Substitutions in a minibinder against a DUF2281 protein

The target was a DUF2281 domain-containing protein from Chloroflexota.

Target sequence: MAVPRETILQELEGLPEDQLREVLEFILFLKFRREMERAWQHFAVAVKEARAITQERGITDEEVLAEIRAVRTKQ

Starting binder sequence: RLSAADLPSLRSNILSAFRLYFDQRREAEGLRDRLSPAALRRMLDDIDSRLEEPAPSWFITAVRAMEADGGPSEEEMEAVADYIVRKAR

A model of the two together, with the target as the first chain:
């Protein structure tokens, strides 16, 4: 069910500036989450495969950190 | 159980996961001037909460290490992805 834009604007009337700022921040958060949704579906598929490999091969955090460290010590 | 035919997609998928994670964090950081510090923290925490269930600990550890001290590089992401493919063989 759609919420009329005019009703939202009416509910903003009378709010002090600090509460209007909180509303704005929540709107930005909702827009950000909506934009992310498709990306997270692709992410979930990718990391599910990575988890299976970890369980099968016993990959440790230290092994992966060593790979990152090796890159950072190169020019 | 993985076959040799699955290894190229495994590499690509791991790289995509790193890139997606850092792209989302970069998008959120781009809003810094429009958000209070608390609101930005909530966005970043929302991104991280999505890791908790599906991602293995080494993935979480890797993104934290890459994010530290100057931020991630493609070379670091590739090195980790290549390592995982080597272990999967």
């Amino acid at each position: 069910m759609a919420v009329p834009r005019e009703t939202i604007l009416q509910e903003l009337e009378g709010l002090p500036e600090d509460q209007l700022r909180e509303v704005l921040e929540f709107i930005l958060f909702l827009k950000f989450r909506r934009e992310m949704e498709r990306a997270w579906q692709h992410f979930a598929v990718a990391v599910k495969e990575a988890r299976a490999i970890t369980q099968e091969r016993g990959i440790t955090d230290e092994e992966v950190l060593a790979e990152i460290r090796a890159v950072r010590t190169k020019q | 159980r993985l076959s040799a035919a699955d290894l190229p997609s495994l590499r690509s998928n791991i790289l995509s996961a790193f890139r997606l994670y850092f792209d989302q964090r970069r998008e959120a950081e781009g809003l810094r001037d429009r958000l209070s510090p608390a609101a930005l923290r909530r966005m970043l925490d929302d991104i991280d909460s999505r890791l908790e269930e599906p991602a293995p600990s080494w993935f979480i550890t890797a993104v934290r290490a890459m994010e530290a001290d100057g931020g991630p590089s493609e070379e670091e992401m590739e090195a980790v992805a290549d390592y995982i493919v080597r272990k999967a063989r």

None of these binders was made or tested, so every structure and binding effect described here is a prediction.

The predicted consequence of L10T, in the binder's first helix, was preserved binding. Leucine had packed against target E49, whereas the smaller threonine lay against target I53. One contact apparently served about as well as the other, and the starting binder remained the parent sequence, the best so far and the basis for the next design.

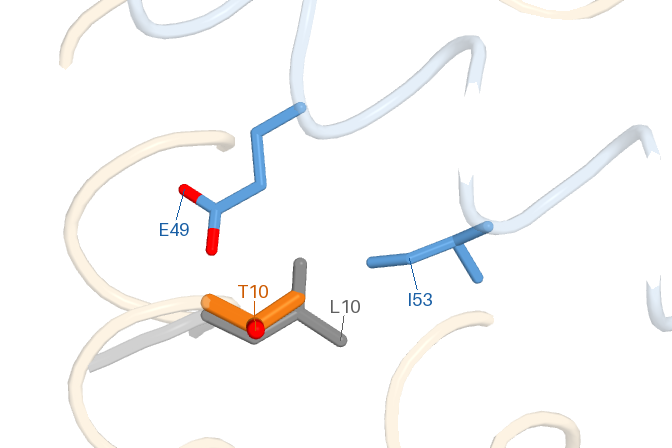
L10T beside target E49 and I53, with the old side chain gray, the new one orange and target residues blue. These views use one predicted model apiece and draw its polar contacts as dashes; the text follows the consensus of the predictions, so the two can differ.

The computed verdict on D6R, M43Y, I47Y and R50Y together was unchanged binding. In the first helix, R6 gained a salt bridge to target E49. In the second, Y43 kept methionine's contacts with target F29 and F32, reached L28 and hydrogen-bonded to the F29 backbone. Y47 exchanged target F32 for F43 while staying on W40, which Y50 also touched. This aromatic surface seemed to accept more rings without rewarding them, and the set was dropped.

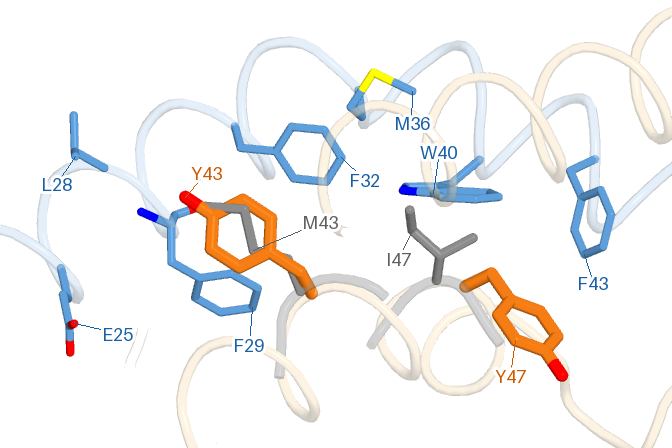
M43Y and I47Y among target L28, F29, F32, W40 and F43.

The P54Q variant was predicted to engage the target more strongly than the parent sequence did. Proline, at the end of the second helix, had rested on target V47. Glutamine packed instead on target F43 and A44 and hydrogen-bonded to the A44 backbone, while its own backbone still bonded to target R51. Its longer side chain and amide group offer reach and hydrogen bonding that proline lacks, which may explain the gain. This became the parent sequence.

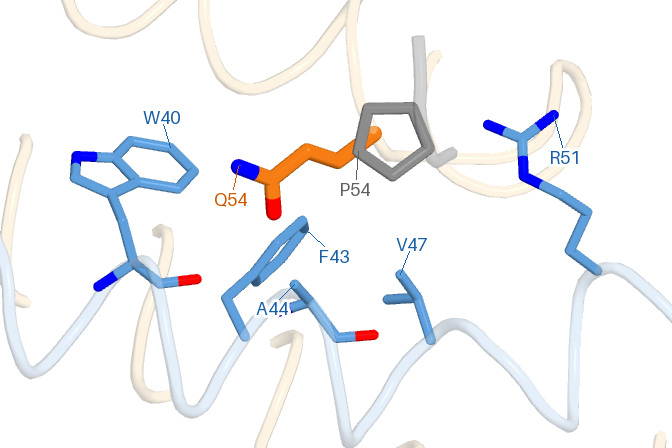
P54Q with target F43, A44, V47 and R51.

For T61A, in the third helix, the prediction was binding unchanged from the parent sequence. Alanine gave up threonine's hydrogen bond to target D61 but still packed against D61 and L65. The hydroxyl therefore looked dispensable, perhaps because binder S57 already bonded to that aspartate. The substitution was not kept.

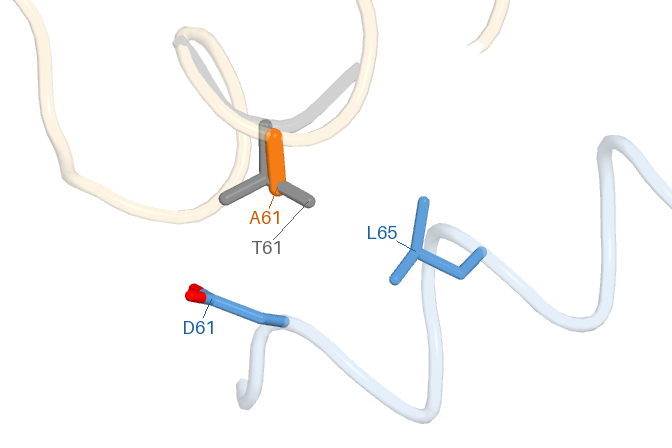
T61A next to target D61 and L65.

The modelled consequence of R50T, A79S, Y83H and R89F was greatly weakened binding. Binder T50 stayed on target W40 but lost the salt bridge that arginine now made to E37. In the fourth helix, S79 and H83 hydrogen-bonded to target E67, while tyrosine's bond to E63 disappeared. Terminal F89 lost the backbone bond to target R57. The new bonds apparently did not cover the losses, though no one substitution could be blamed.

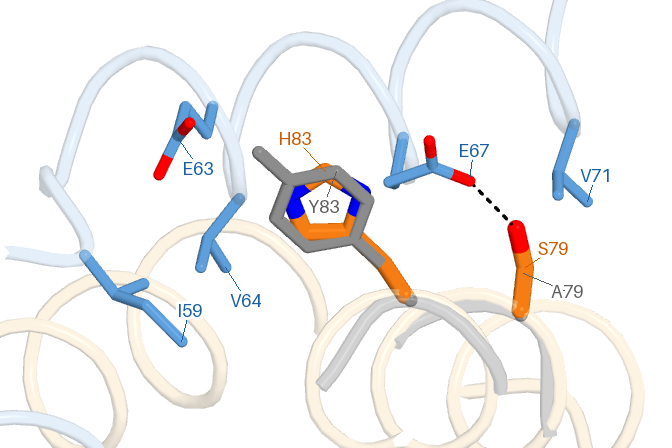
Y83H and A79S near target E63, E67 and V71.

The verdict on L10F, R50F, A68L and Y83R was reduced predicted binding. Binder F10 shifted from target E49 toward A50 and T54, and R83 formed a salt bridge with target E67 but left E63. Binder F50 could not pair with target E37, and L68 lost the backbone bond to target R72. Those lost polar links may have outweighed the additions, and the parent sequence stood.

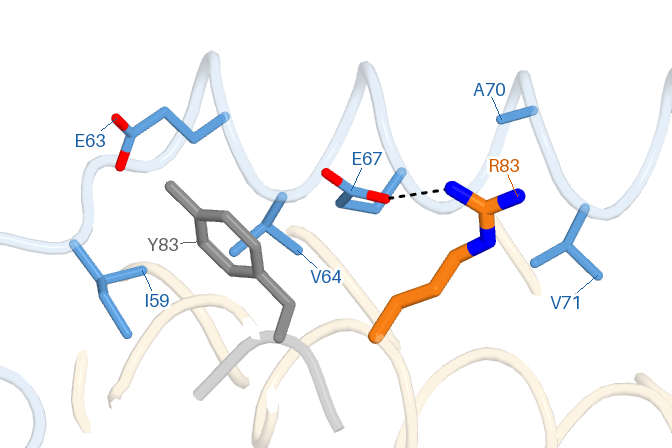
Y83R beside target E63 and E67.

In the models, the A39M variant engaged the target about as strongly as the parent sequence did. Alanine, in the second helix, had touched only target E25, and methionine extended to F29 as well. Binder D46 meanwhile lost F29, and binder Q24 lost target W40, so the gain may have been cancelled. It was set aside.

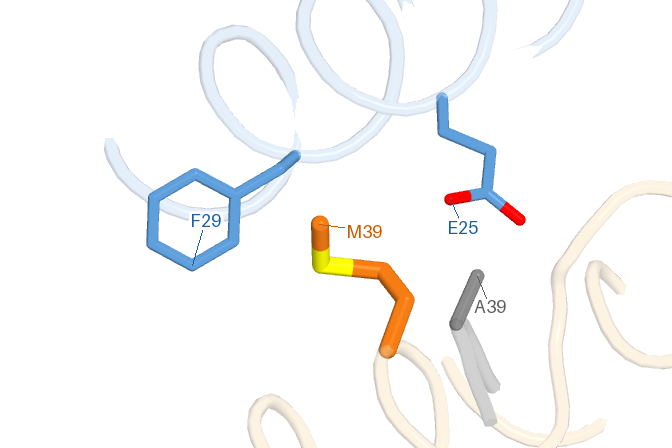
A39M alongside target E25 and F29.

For S36R, A65F, A88M and R89Q, the computed result was weaker binding than the parent sequence. In the loop before the second helix, R36 replaced serine's side-chain hydrogen bond to target E25 with a salt bridge. Binder F65 spread across target L65, I68, R69 and R72, but lost its backbone bond to R72. At the binder's tail, M88 and Q89 both lost backbone bonds to target R57. Extra bulk may have displaced these backbone contacts, and the set was discarded.

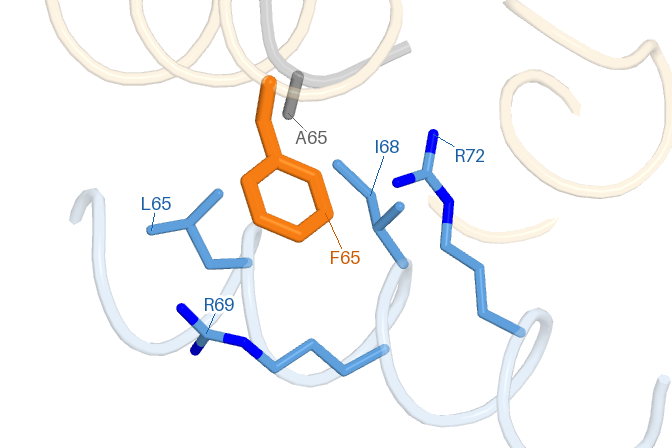
A65F against target L65, I68, R69 and R72.

The predicted consequence of A17V, A28L, D46A and R89F was a large loss of binding. In the first helix, V17 and L28 touched target F43 and F32 respectively, as the alanines had. Binder A46 moved from target F29 and R33 to M36, and F89 kept its backbone bond this time. Larger side chains might have wedged the helices apart, since binder I20's forerunner, leucine, lost target H42 and binder Q24 and I47 stopped packing on W40. The contacts left the cause unsettled.

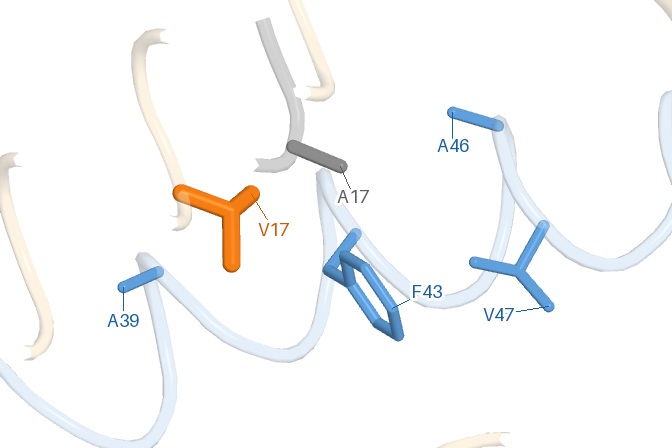
A17V near target A39, F43, A46 and V47.

The modelled verdict on E76D, in the fourth helix, was unchanged binding. The shorter aspartate kept the salt bridge to target R72 but gave up glutamate's packing on I68, V71 and R72. That suggested side-chain length mattered little while the charge remained. The parent sequence stayed as it was.

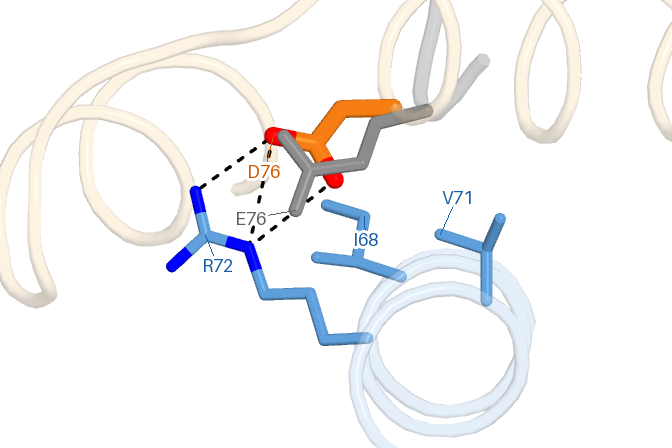
E76D with target I68, V71 and R72.

The variant combining L20I, A39M, T61A and E76D was predicted to engage the target more strongly than the parent sequence did. In the first helix, I20 occupied leucine's place against target A39, H42 and F43. The other substitutions made the same contacts as they had alone, and binder L10 and I14 newly packed on target A50. Because those three had each been neutral, isoleucine's branched shape may have helped seat the helix, but L20I was never tried alone and the gain could belong to the combination. All four entered the parent sequence.

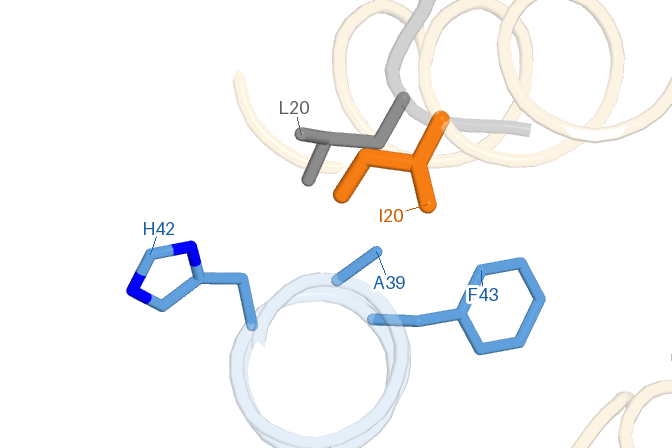
L20I against target A39, H42 and F43.

For G70P, in the loop before the fourth helix, the prediction was no real change in binding. Neither glycine nor proline did more than graze target R72. That arginine lost its salt bridge with binder D69 but gained bonds to the backbone of binder M66 and A68. The rigid residue seemed only to rearrange contacts, and was not retained.

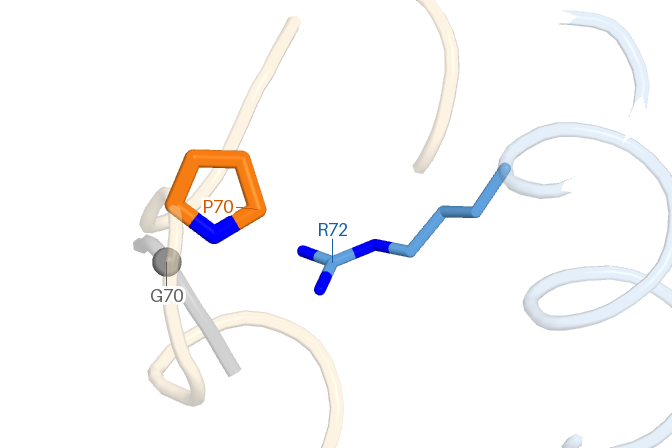
G70P near target R72.

The computed consequence of R1N, Q54T, W58I and F59I was weakened binding. Binder N1 removed a positive charge near target R57, while threonine at binder position 54 lost the bond to the target A44 backbone. In the third helix, replacing W58 removed its hydrogen bond to target T54 and its contact with A50, and replacing F59 left target F43 scarcely touched. Isoleucine is hydrophobic, but has neither the breadth of these rings nor tryptophan's NH, which plausibly contributed to the loss.

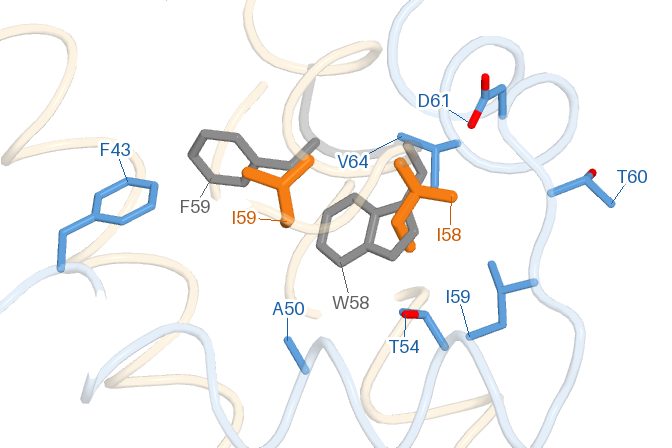
W58I and F59I near target F43, A50, T54, I59, D61 and V64.

The verdict on E75Q was unchanged predicted binding. This position in the fourth helix made only glancing contact with target V71 and Q75, before and after. With no steady partner, its charge seemed unimportant, and the glutamate stayed.

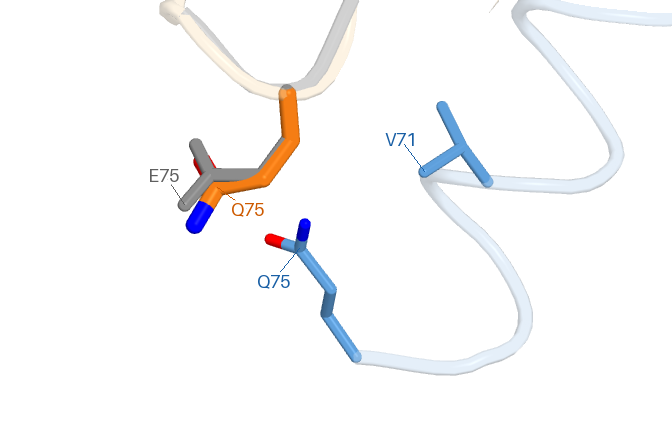
Binder E75Q beside target V71 and Q75.

The variant carrying R50I, P56I, A61Y and M66Y was expected to engage the target less strongly than the parent sequence did. In the loop before the third helix, I56 added contacts with target A50 and T54. Binder Y66 reached target R72, while Y61 found no partners beyond alanine's. However, binder I50 lost the salt bridge to target E37, and binder Q54 lost its bond to target A44. Added packing again seemed a poor exchange for polar links.

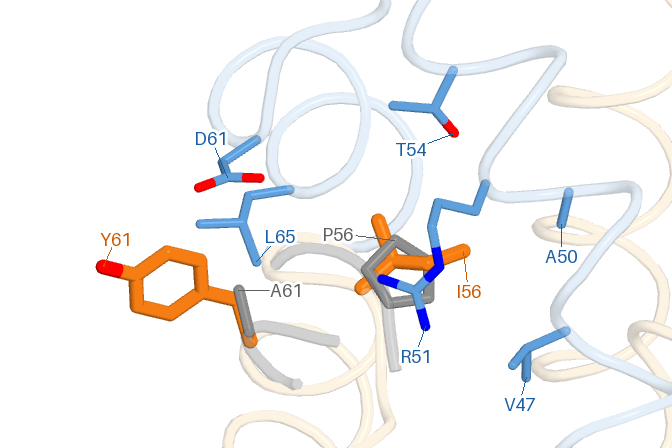
P56I and A61Y near target A50, R51, T54, D61 and L65.

For L2M, A17G, M43H and I47G, the models indicated weaker binding than the parent sequence. Binder M2 kept target I53 but left E49, and H43 put a polar ring against target F29 and F32. Binder G17 no longer packed on target F43, nor G47 on F32 and M36. Glycine removes packing surface and tends to destabilize helices, so either effect could have contributed. None of these was kept.

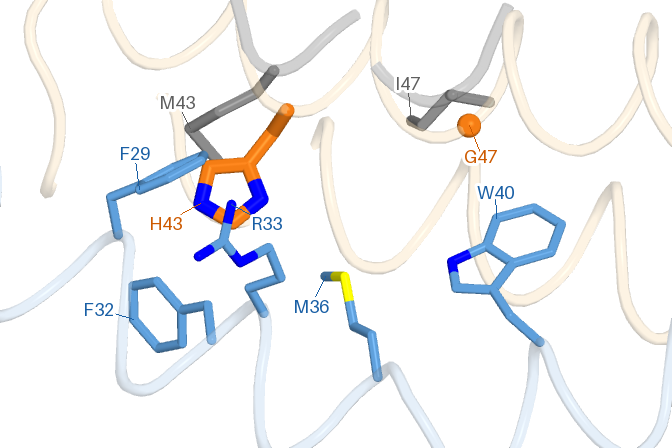
M43H and I47G near target F29, F32, M36 and W40.

The predicted consequence of E27D, A61S, K87L and R89K was preserved binding. Binder D27 lost contact with target F32, and S61 restored a hydrogen bond to target D61. Binder L87 kept its packing on target I59 and its backbone bond to R57, but not the salt bridge to E63, while K89 only brushed R57. These lost contacts were apparently minor or compensated, and the parent sequence was unchanged.

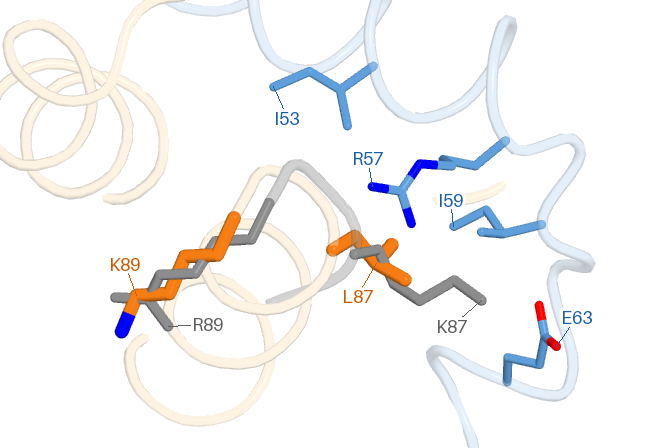
K87L and R89K near target I53, R57, I59 and E63.

The computed verdict on M43Q was reduced binding. Glutamine touched the same target residues as methionine, F29 and F32, but brought a polar amide against their rings. The likely cost was burying that amide without a partner. This fitted the earlier designs, in which largely nonpolar tyrosine was tolerated here and histidine belonged to a weaker set. Methionine stayed.

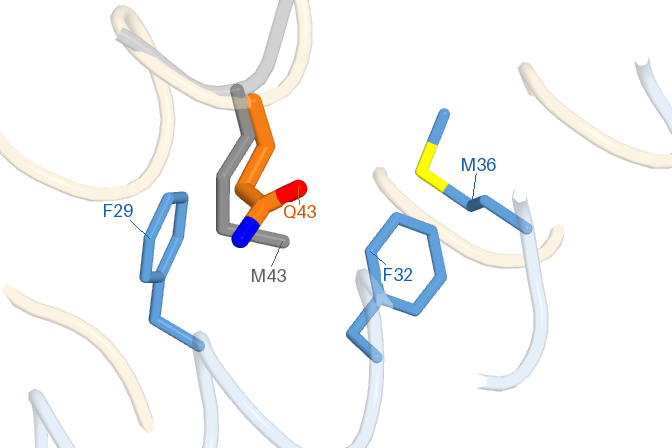
M43Q against target F29, F32 and M36.

The best design overall carried P54Q together with L20I, A39M, T61A and E76D. It had a confidently modelled interface and was predicted to bind far better than the starting binder.

Final binder sequence: RLSAADLPSLRSNILSAFRIYFDQRREAEGLRDRLSPAMLRRMLDDIDSRLEEQAPSWFIAAVRAMEADGGPSEEDMEAVADYIVRKAR

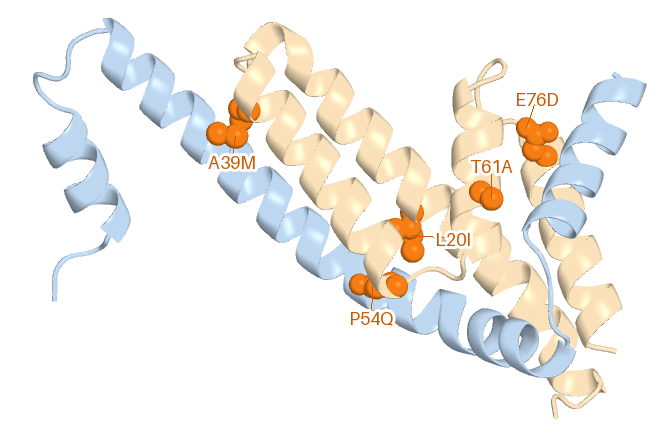
The final complex, with the target pale blue, the binder pale orange and side chains that differ from the start as orange spheres.

The predictions favored close, nonpolar cover for the target's aromatic residues. Binder M43 and I47 served the patch around target F29, F32 and M36, while binder A17, I20 and F59 surrounded target F43. The clearest single-substitution lessons were to keep position 43 hydrophobic and to prefer glutamine over proline at 54, where it reached the target A44 backbone. Binder W58 supplied both broad packing and a hydrogen bond to target T54.

Around that core, the favored designs kept binder R50 for target E37, Y83 against target E63 and E67, an acidic residue at 76 for target R72, and backbone bonds from the binder's tail to target R57. Small side chains sufficed at binder position 61, and positions 70 and 75 tolerated the changes tried.

The models argued against a polar amide at 43 and, less certainly because the substitutions came in groups, against glycine at 17 or 47, enlarging the alanines at 17 and 28, shrinking the rings at 58 and 59, or trading polar links for bulk.